The target is a thioredoxin family protein from Betaproteobacteria.

Target sequence: MKKSIWPLLLFVCLAVTLNSGAQAADRADQPYDESANAPAQVTQAFATAKAQGKRVLIVFGANWCGDCRMLDAEFKKPAMQSLLGANFVTVKINVGRFDKNLDVVKPYGDVIKKGIPSIVVATADRQLIYATSGGELADARGMGEDWIAEFFRGLAGKGLSR

Starting minibinder sequence: SEELEREYDKKEAEFNGAFVALLNQFQVALDRRLRNPNDERVQRDDPEEMQEIQAMYAITQIEYAAYEEEYERKKREEAAQ

Predicted structure:
Amino acid sequence: MKKSIWPLLLFVCLAVTLNSGAQAADRADQPYDESANAPAQVTQAFATAKAQGKRVLIVFGANWCGDCRMLDAEFKKPAMQSLLGANFVTVKINVGRFDKNLDVVKPYGDVIKKGIPSIVVATADRQLIYATSGGELADARGMGEDWIAEFFRGLAGKGLSR
Amino acid sequence: SEELEREYDKKEAEFNGAFVALLNQFQVALDRRLRNPNDERVQRDDPEEMQEIQAMYAITQIEYAAYEEEYERKKREEAAQ
Repeated sequence: MKKSIWPLLLFVCLAVTLNSGAQAADRADQPYDESANAPAQVTQAFATAKAQGKRVLIVFGANWCGDCRMLDAEFKKPAMQSLLGANFVTVKINVGRFDKNLDVVKPYGDVIKKGIPSIVVATADRQLIYATSGGELADARGMGEDWIAEFFRGLAGKGLSR
Repeated sequence: SEELEREYDKKEAEFNGAFVALLNQFQVALDRRLRNPNDERVQRDDPEEMQEIQAMYAITQIEYAAYEEEYERKKREEAAQ
């Protein structure tokens, strides 16, 4: 029997702490649909992108993830909505505790391994343009609004292999 | 059986991947705190975020232990048939 020693070597105490009401309030925003059929969402996004002459932006994240919620809030700002709407069909995919919808992630490589939120950008014909591999967005709170805006503006301009 | 072993290897890899990703997520939160020692917003948010990640890790540990127990049960049932 092969065994992983990672869970046995990490004695992260089971947090028996009662979650505070503040944590519950912070999780009221649920940008990721945990009951969605993620493969179907992705298939539909590519079909819509083809019909509209756009690219697909796949965002991997989870509702427990604070940086994921903050990034979604940035996406809802008017300038960002205009940029993203002009260039992408955006789909948000729940990855749970890094244990959900892994079949959707796998074709793009180790996109979520270094942290979430993570993204993939592809053409409507499924040609990969960009995928996070180093956790570039996992520190979204620390990077700030200006950096986030420039990051996605750069992606909107990326249309050809480099 | 070979199918049971293949399923086990797949699940083991998935759990290990989840553990690694959760540890990386925790490291990001910790590094942000260390880089921004005087940013009150970051310092207020980081304990809650790190607590959320620790809770996700603990749930994954419970699920892994339950899966290991179920796998051993299935092995015993195959051996008995």

Every structure and every change in binding described here is a computed prediction, with nothing measured.

The first mutant carries E49Q, in the binder's second helix. Glu49 forms a salt bridge with target Arg141 but also sits near the like charge of target Asp67. Relative to the starting design, E49Q is predicted to bind about the same. Gln49 rests against target Gly66 and hydrogen-bonds to its backbone, while binder Arg32 gains a hydrogen bond to the backbone of target Ala138. Removing the charge probably trades away an attraction and a repulsion together. The starting sequence remains the working design.

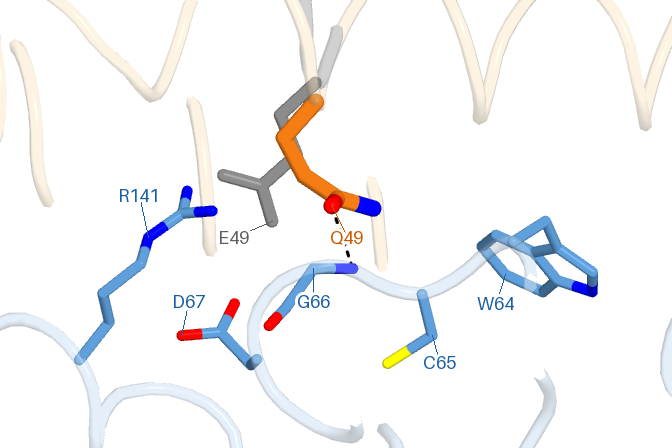
E49Q beside target Gly66, Asp67 and Arg141, with the old side chain in gray, the new one in orange and target residues in blue. Throughout, dashed lines are the polar contacts of just the one model drawn; the text follows the consensus of the predictions, so the two can differ.

Next is A18W, in the first helix, where Ala18 lies against target Phe98. The predicted call on A18W: far worse. The mutant cannot be placed reliably on the target, so there are no new contacts to read. A likely reason is that an indole ring does not fit where a methyl group sat. Ala18 stays.

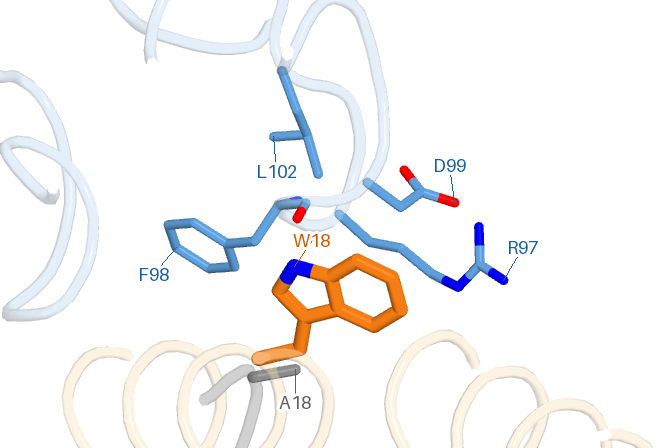
A18W with target Arg97, Phe98, Asp99 and Leu102.

V20I, A21S and E63D come together. In the first helix, Val20 grazes target Trp6 and Lys113, and Ala21 touches target Phe98 and Lys113. In the second, Glu63 pairs with target Arg97 close to target Asp99. Per the model, the combination probably enhances recognition of the target. The pose shifts: Ile20 settles against Lys113, Ser21 adds a hydrogen bond to that residue's backbone, and Asp63 keeps the salt bridge while clearing Asp99. Binder Glu49 also gains a hydrogen bond to the target's Gly66 backbone. Closer packing, added hydrogen bonding and less repulsion could each contribute. All three edits enter the working design.

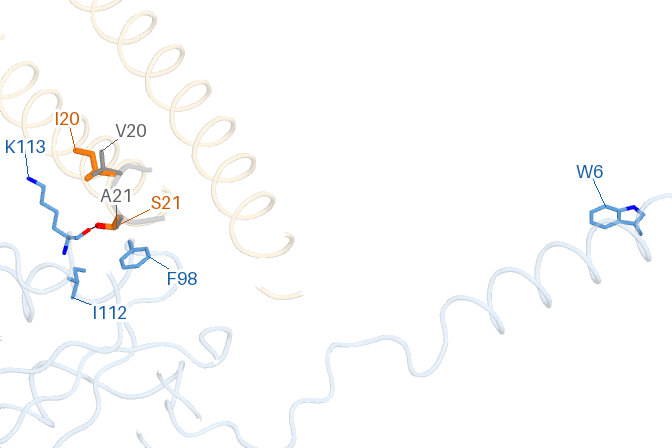
A21S and V20I with target Trp6, Phe98, Ile112 and Lys113.

R35Y replaces a first-helix arginine that forms a salt bridge with target Asp139. Flagging R35Y as far looser than the working design in prediction. Tyr35 finds no lasting contact with the target, which suggests that the charge pair matters and a neutral ring cannot stand in for it. Arg35 is kept.

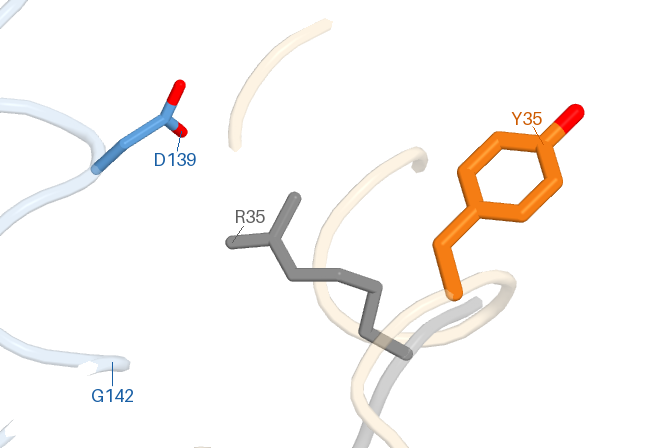
R35Y near target Asp139 and Gly142.

The next mutant pairs S21V with E52Y. Ser21 touches target Phe98 and hydrogen-bonds to the backbone of target Lys113; Glu52, in the second helix, pairs with target Arg27. Relative to the working design, this mutant is expected to bind far worse. No dependable bound structure emerges. Valine lacks the hydroxyl and tyrosine lacks the charge, so either loss, or the added bulk, could be responsible. Both edits are dropped.

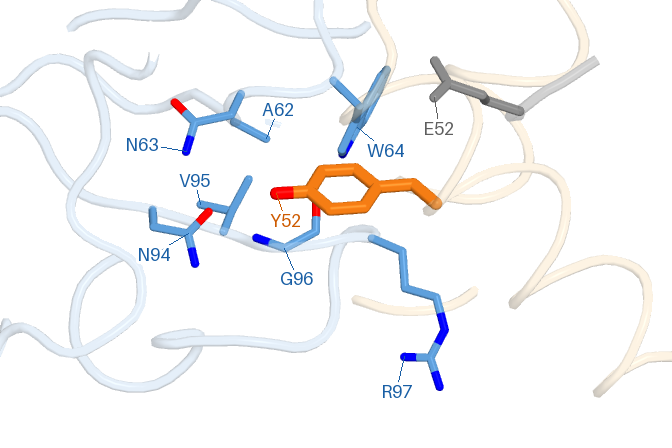
E52Y laid onto the earlier design's pose, near target Asn63, Trp64 and Arg97.

L34K, M56F and I59E follow. Leu34 has no persistent target contact, while on the second helix Met56 lies against target Trp64 and Arg97, and Ile59 against that same arginine. The computed call on the trio: far worse. In a shifted pose, neither Lys34 nor Phe56 holds onto the target, Glu59 meets target Val16, and binder Ile20 and Asn24 lose their contacts around target Lys113. The rigid phenyl ring may fit poorly where flexible methionine lay, but its effect is not isolated. The working design is unchanged.

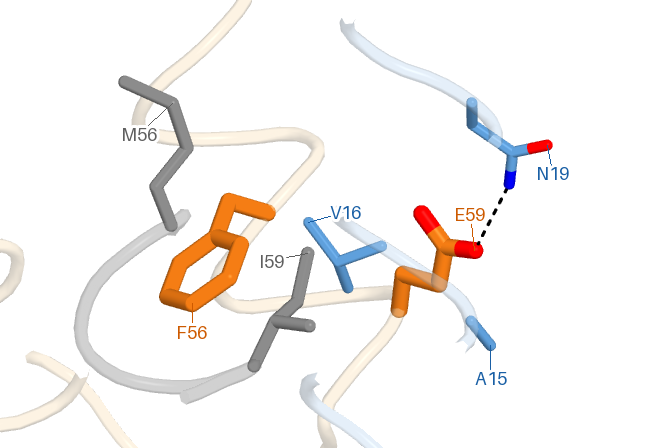
I59E and M56F, with the old binder laid onto the new pose, near target Ala15, Val16 and Asn19.

Another mutant combines L22R, D46M and E52M. First-helix Leu22 touches target Phe98, and second-helix Asp46 and Glu52 pair with target Arg141 and Arg27, respectively. Per the model, these edits probably impair recognition severely. The binder moves, and Arg22, still on Phe98, reaches target Asp99 and the backbone of target Arg97. Met52 lies on target Trp64, Met46 has no stable partner, and binder Glu48 picks up salt bridges. These gains apparently cannot offset losing the original charge pairs and some first-helix contacts, including the Ser21 hydrogen bond. None of the edits is kept.

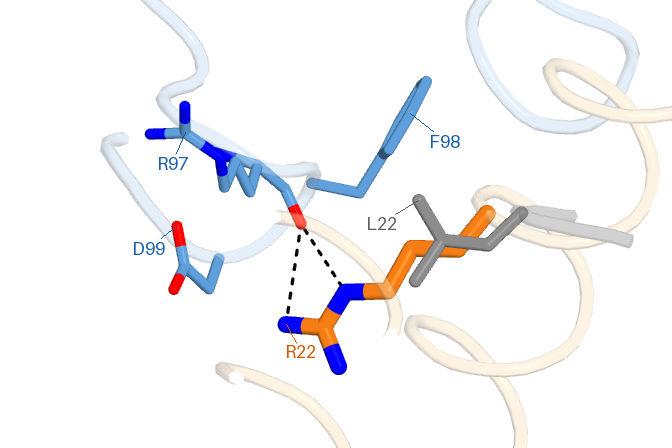
L22R, with the old binder laid onto the new pose, beside target Arg97, Phe98 and Asp99.

E52I and M56A change the glutamate that pairs with target Arg27 and the methionine that covers target Trp64 and Arg97. Flagging this pair: predicted to be much looser than the working design. Its position on the target is too uncertain to assign contacts. Isoleucine cannot form a salt bridge and alanine is probably too short to replace methionine's packing, though their shares are unknown. Glu52 and Met56 remain.

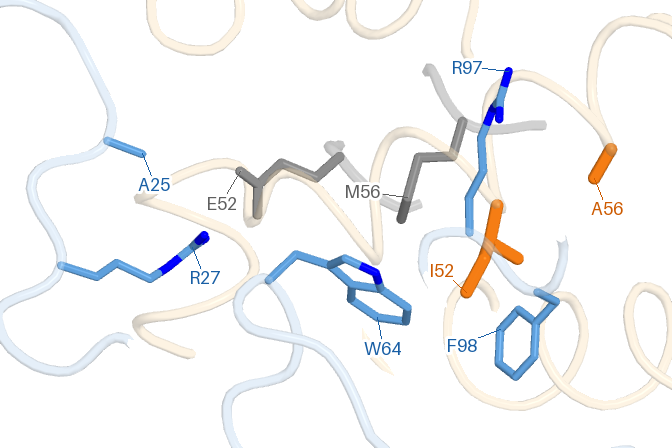
E52I and M56A laid onto the earlier design's pose, with target Arg27, Trp64, Arg97 and Phe98.

Q25N shortens a first-helix side chain by one methylene. Gln25 touches target Trp64, Phe98, Gly115 and Ile116, and hydrogen-bonds to the Ile116 backbone. Relative to the working design, Q25N is predicted to bind better. Asn25 keeps that hydrogen bond and the contacts with Trp64 and Gly115, giving up the other packing. The shorter amide may make the same bond with less flexibility to lose on binding. Q25N is carried forward.

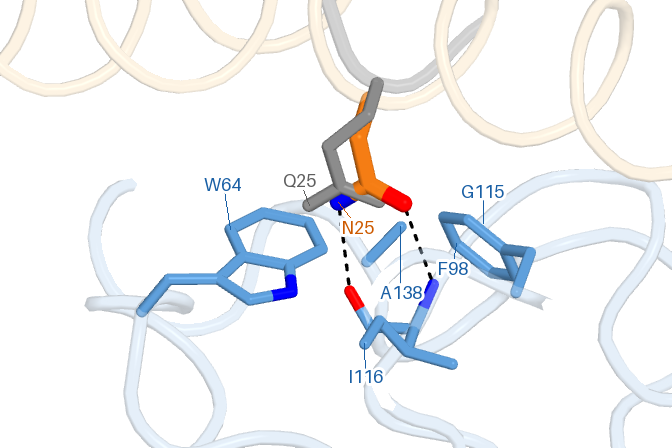
Q25N, with the old binder laid onto the new pose, among target Trp64, Phe98, Gly115 and Ile116.

R33M, in the first helix, arrives with P47A, in the second. Neither original residue is in regular contact with the target. The modelled call on the pair: better. Met33 and Ala47 do not engage the target either, so contacts do not explain the gain. Replacing proline might steady the helix, but that is conjecture, and the edits are not tested apart. Both join the working design.

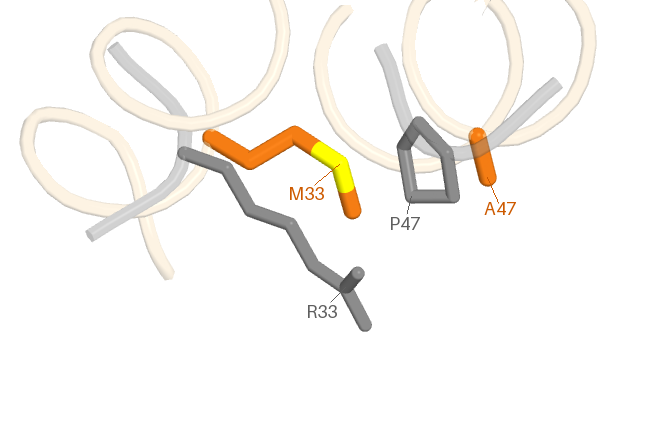
R33M and P47A, with no target residue near enough to be drawn.

E49M returns to Glu49, which now touches target Trp64, hydrogen-bonds to the target's Gly66 backbone and pairs with target Arg141, still near target Asp67. Per the model, E49M probably impairs recognition greatly. No trustworthy pose is found. Since neutral glutamine was tolerated in the starting design, the likelier problem is the loss of a hydrogen-bonding group rather than of charge alone. Glu49 stays.

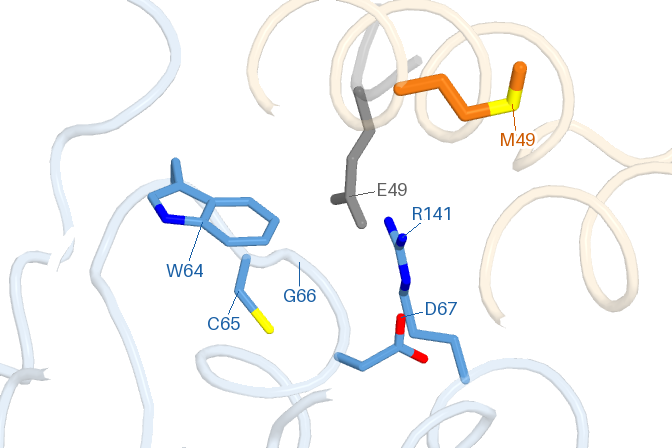
E49M laid onto the earlier design's pose, beside target Trp64, Gly66, Asp67 and Arg141.

L22I and E49S alter the leucine on target Phe98 and the glutamate that spans target Trp64, Gly66 and Arg141. Flagging this mutant as far looser than the working design, as computed. Ile22 still touches Phe98. Ser49 hydrogen-bonds to Arg141 but no longer reaches Gly66 or Trp64, and binder Asn25 also loses Trp64. Position 49 seems to need length as well as polarity, although the branched isoleucine may contribute. Neither edit is retained.

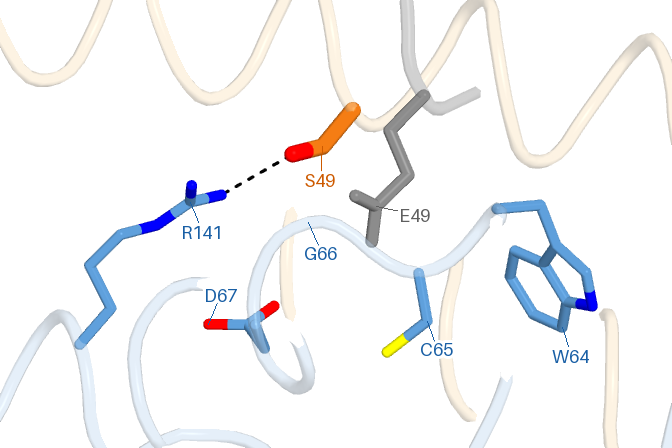
E49S with target Trp64, Gly66, Asp67 and Arg141.

L22V and E52Q again change the binder's contacts with target Phe98 and Arg27, respectively. Relative to the working design, the pair is expected to bind worse. The pose shifts, with Val22 still on Phe98 and Gln52 only brushing target Trp64; binder Thr60 loses a hydrogen bond to target Arg97. The missing Arg27 salt bridge is a plausible cause, consistent with the other Glu52 replacements, but none of those was made alone either. The working design stands.

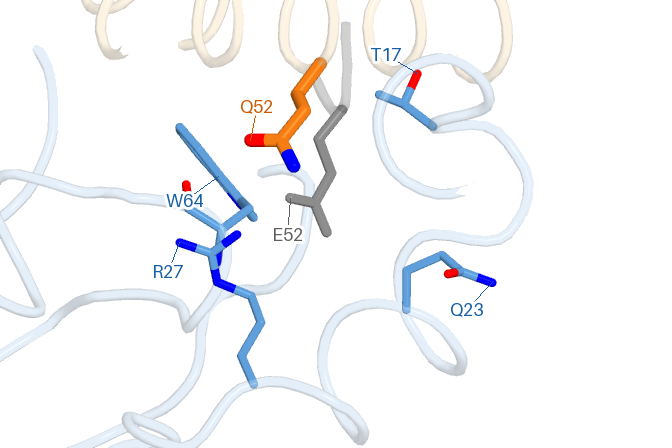
E52Q with target Thr17, Gln23, Arg27 and Trp64.

S21M, Q54M and I59N make up the next mutant. Ser21, beside target Phe98, now hydrogen-bonds to the backbones of target Ile112 and Lys113. Second-helix Gln54 has no settled contact, and Ile59 leans on target Arg97. The predicted call: worse. In a shifted pose, Met21 touches the same neighbors without the hydrogen bonds, Met54 skims target Val12, and Asn59 hardly reaches Arg97. Losing the hydroxyl, the isoleucine packing or both probably accounts for this. The edits are set aside.

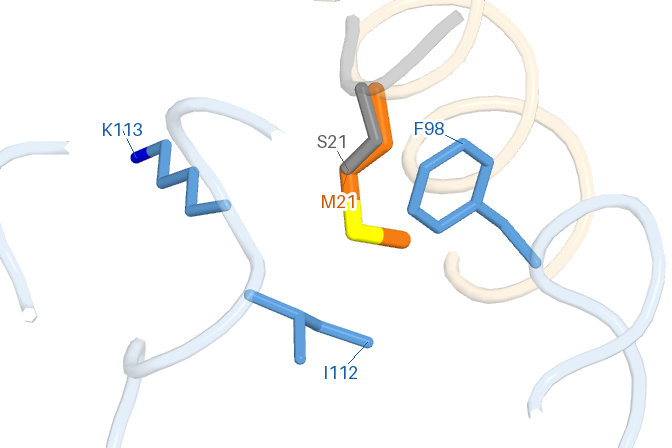
S21M against target Phe98, Ile112 and Lys113.

E14R, A18E and R35Q all lie along the first helix. Glu14 touches target Leu102, Ala18 touches target Phe98, and Arg35 pairs with target Asp139. Per the model, the set probably impairs recognition. Arg14 keeps Leu102, Glu18 lies against Phe98 and target Asp99, and Gln35 loses hold of the target. The lost salt bridge echoes R35Y, and an acid beside Asp99 may add a penalty. Nothing is carried forward.

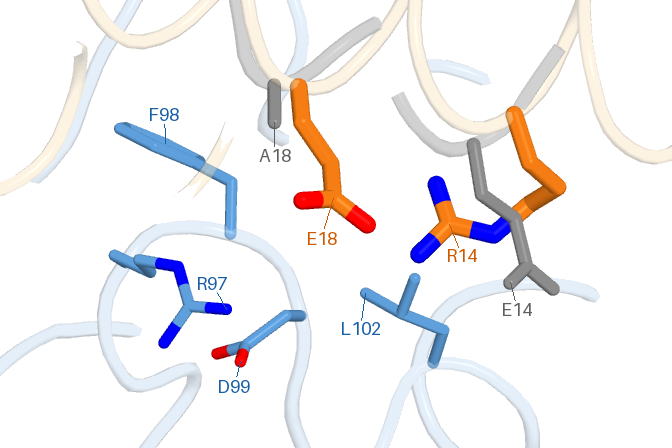
A18E and E14R with target Arg97, Phe98, Asp99 and Leu102.

D46Y replaces the second-helix aspartate that pairs with target Arg141. Flagging D46Y: modelled as much looser than the working design. Tyr46 makes no sustained contact and the pose shifts, costing binder Ser21 its bond to target Ile112 and binder Asn25 its contact with target Trp64. The aspartate's salt bridge probably helps set the position of the whole binder. Asp46 is kept.

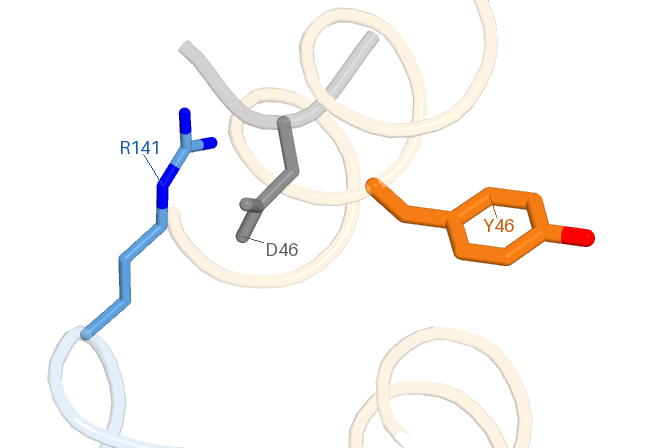
D46Y beside target Arg141.

N24Y changes a first-helix asparagine that hydrogen-bonds to the backbone of target Lys113 and rests on target Lys114. Relative to the working design, N24Y is predicted to bind about the same. Tyr24 stays on Lys114 without the hydrogen bond, so a ring lying along the lysine may compensate, or the bond may matter little. Asn24 remains.

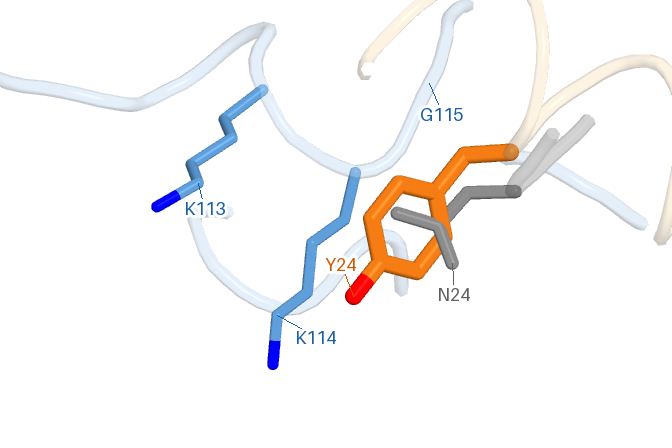
N24Y with target Lys113, Lys114 and Gly115.

The best design overall carries V20I, A21S, Q25N, R33M, P47A and E63D. It is predicted to bind far better than the start, with a confidently modelled interface.

Final sequence: SEELEREYDKKEAEFNGAFISLLNNFQVALDRMLRNPNDERVQRDDAEEMQEIQAMYAITQIDYAAYEEEYERKKREEAAQ

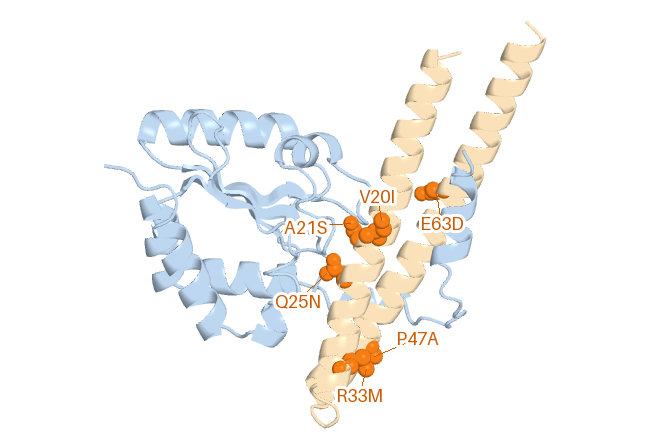
The whole final complex, with the target in pale blue, the binder in pale orange and the side chains that differ from the start as orange spheres.

On the binder's first helix, the predictions favor compact side chains: Ala18 against target Phe98, Ser21 bonding to the backbone of target Ile112 and Lys113, and Asn25 bonding to the backbone of target Ile116. Binder Ile20 and Leu22 supply nonpolar packing alongside, and position 24 accepts asparagine or tyrosine. Farther along, the favored design presents positive charge, with Arg32 meeting target Asp67 and Asp139, and Arg35 also meeting Asp139.

On the second helix, the predictions favor acids facing the target's arginines: binder Asp46 for Arg141, Glu52 for Arg27 and Asp63 for Arg97, though only Asp46 is tested alone. Position 49 appears to need a long polar side chain that reaches the target's Gly66 backbone. Binder Met56 and Ile59 provide aliphatic cover over the patch formed by target Trp64 and Arg97.

The predictions argue most directly against a bulky ring at binder position 18, tyrosine in place of the charges at 35 and 46, and methionine at 49. Less directly, because the edits came in groups, they disfavor larger nonpolar residues at 21, uncharged residues at 52, and the replacements tried for Leu22, Met56 and Ile59.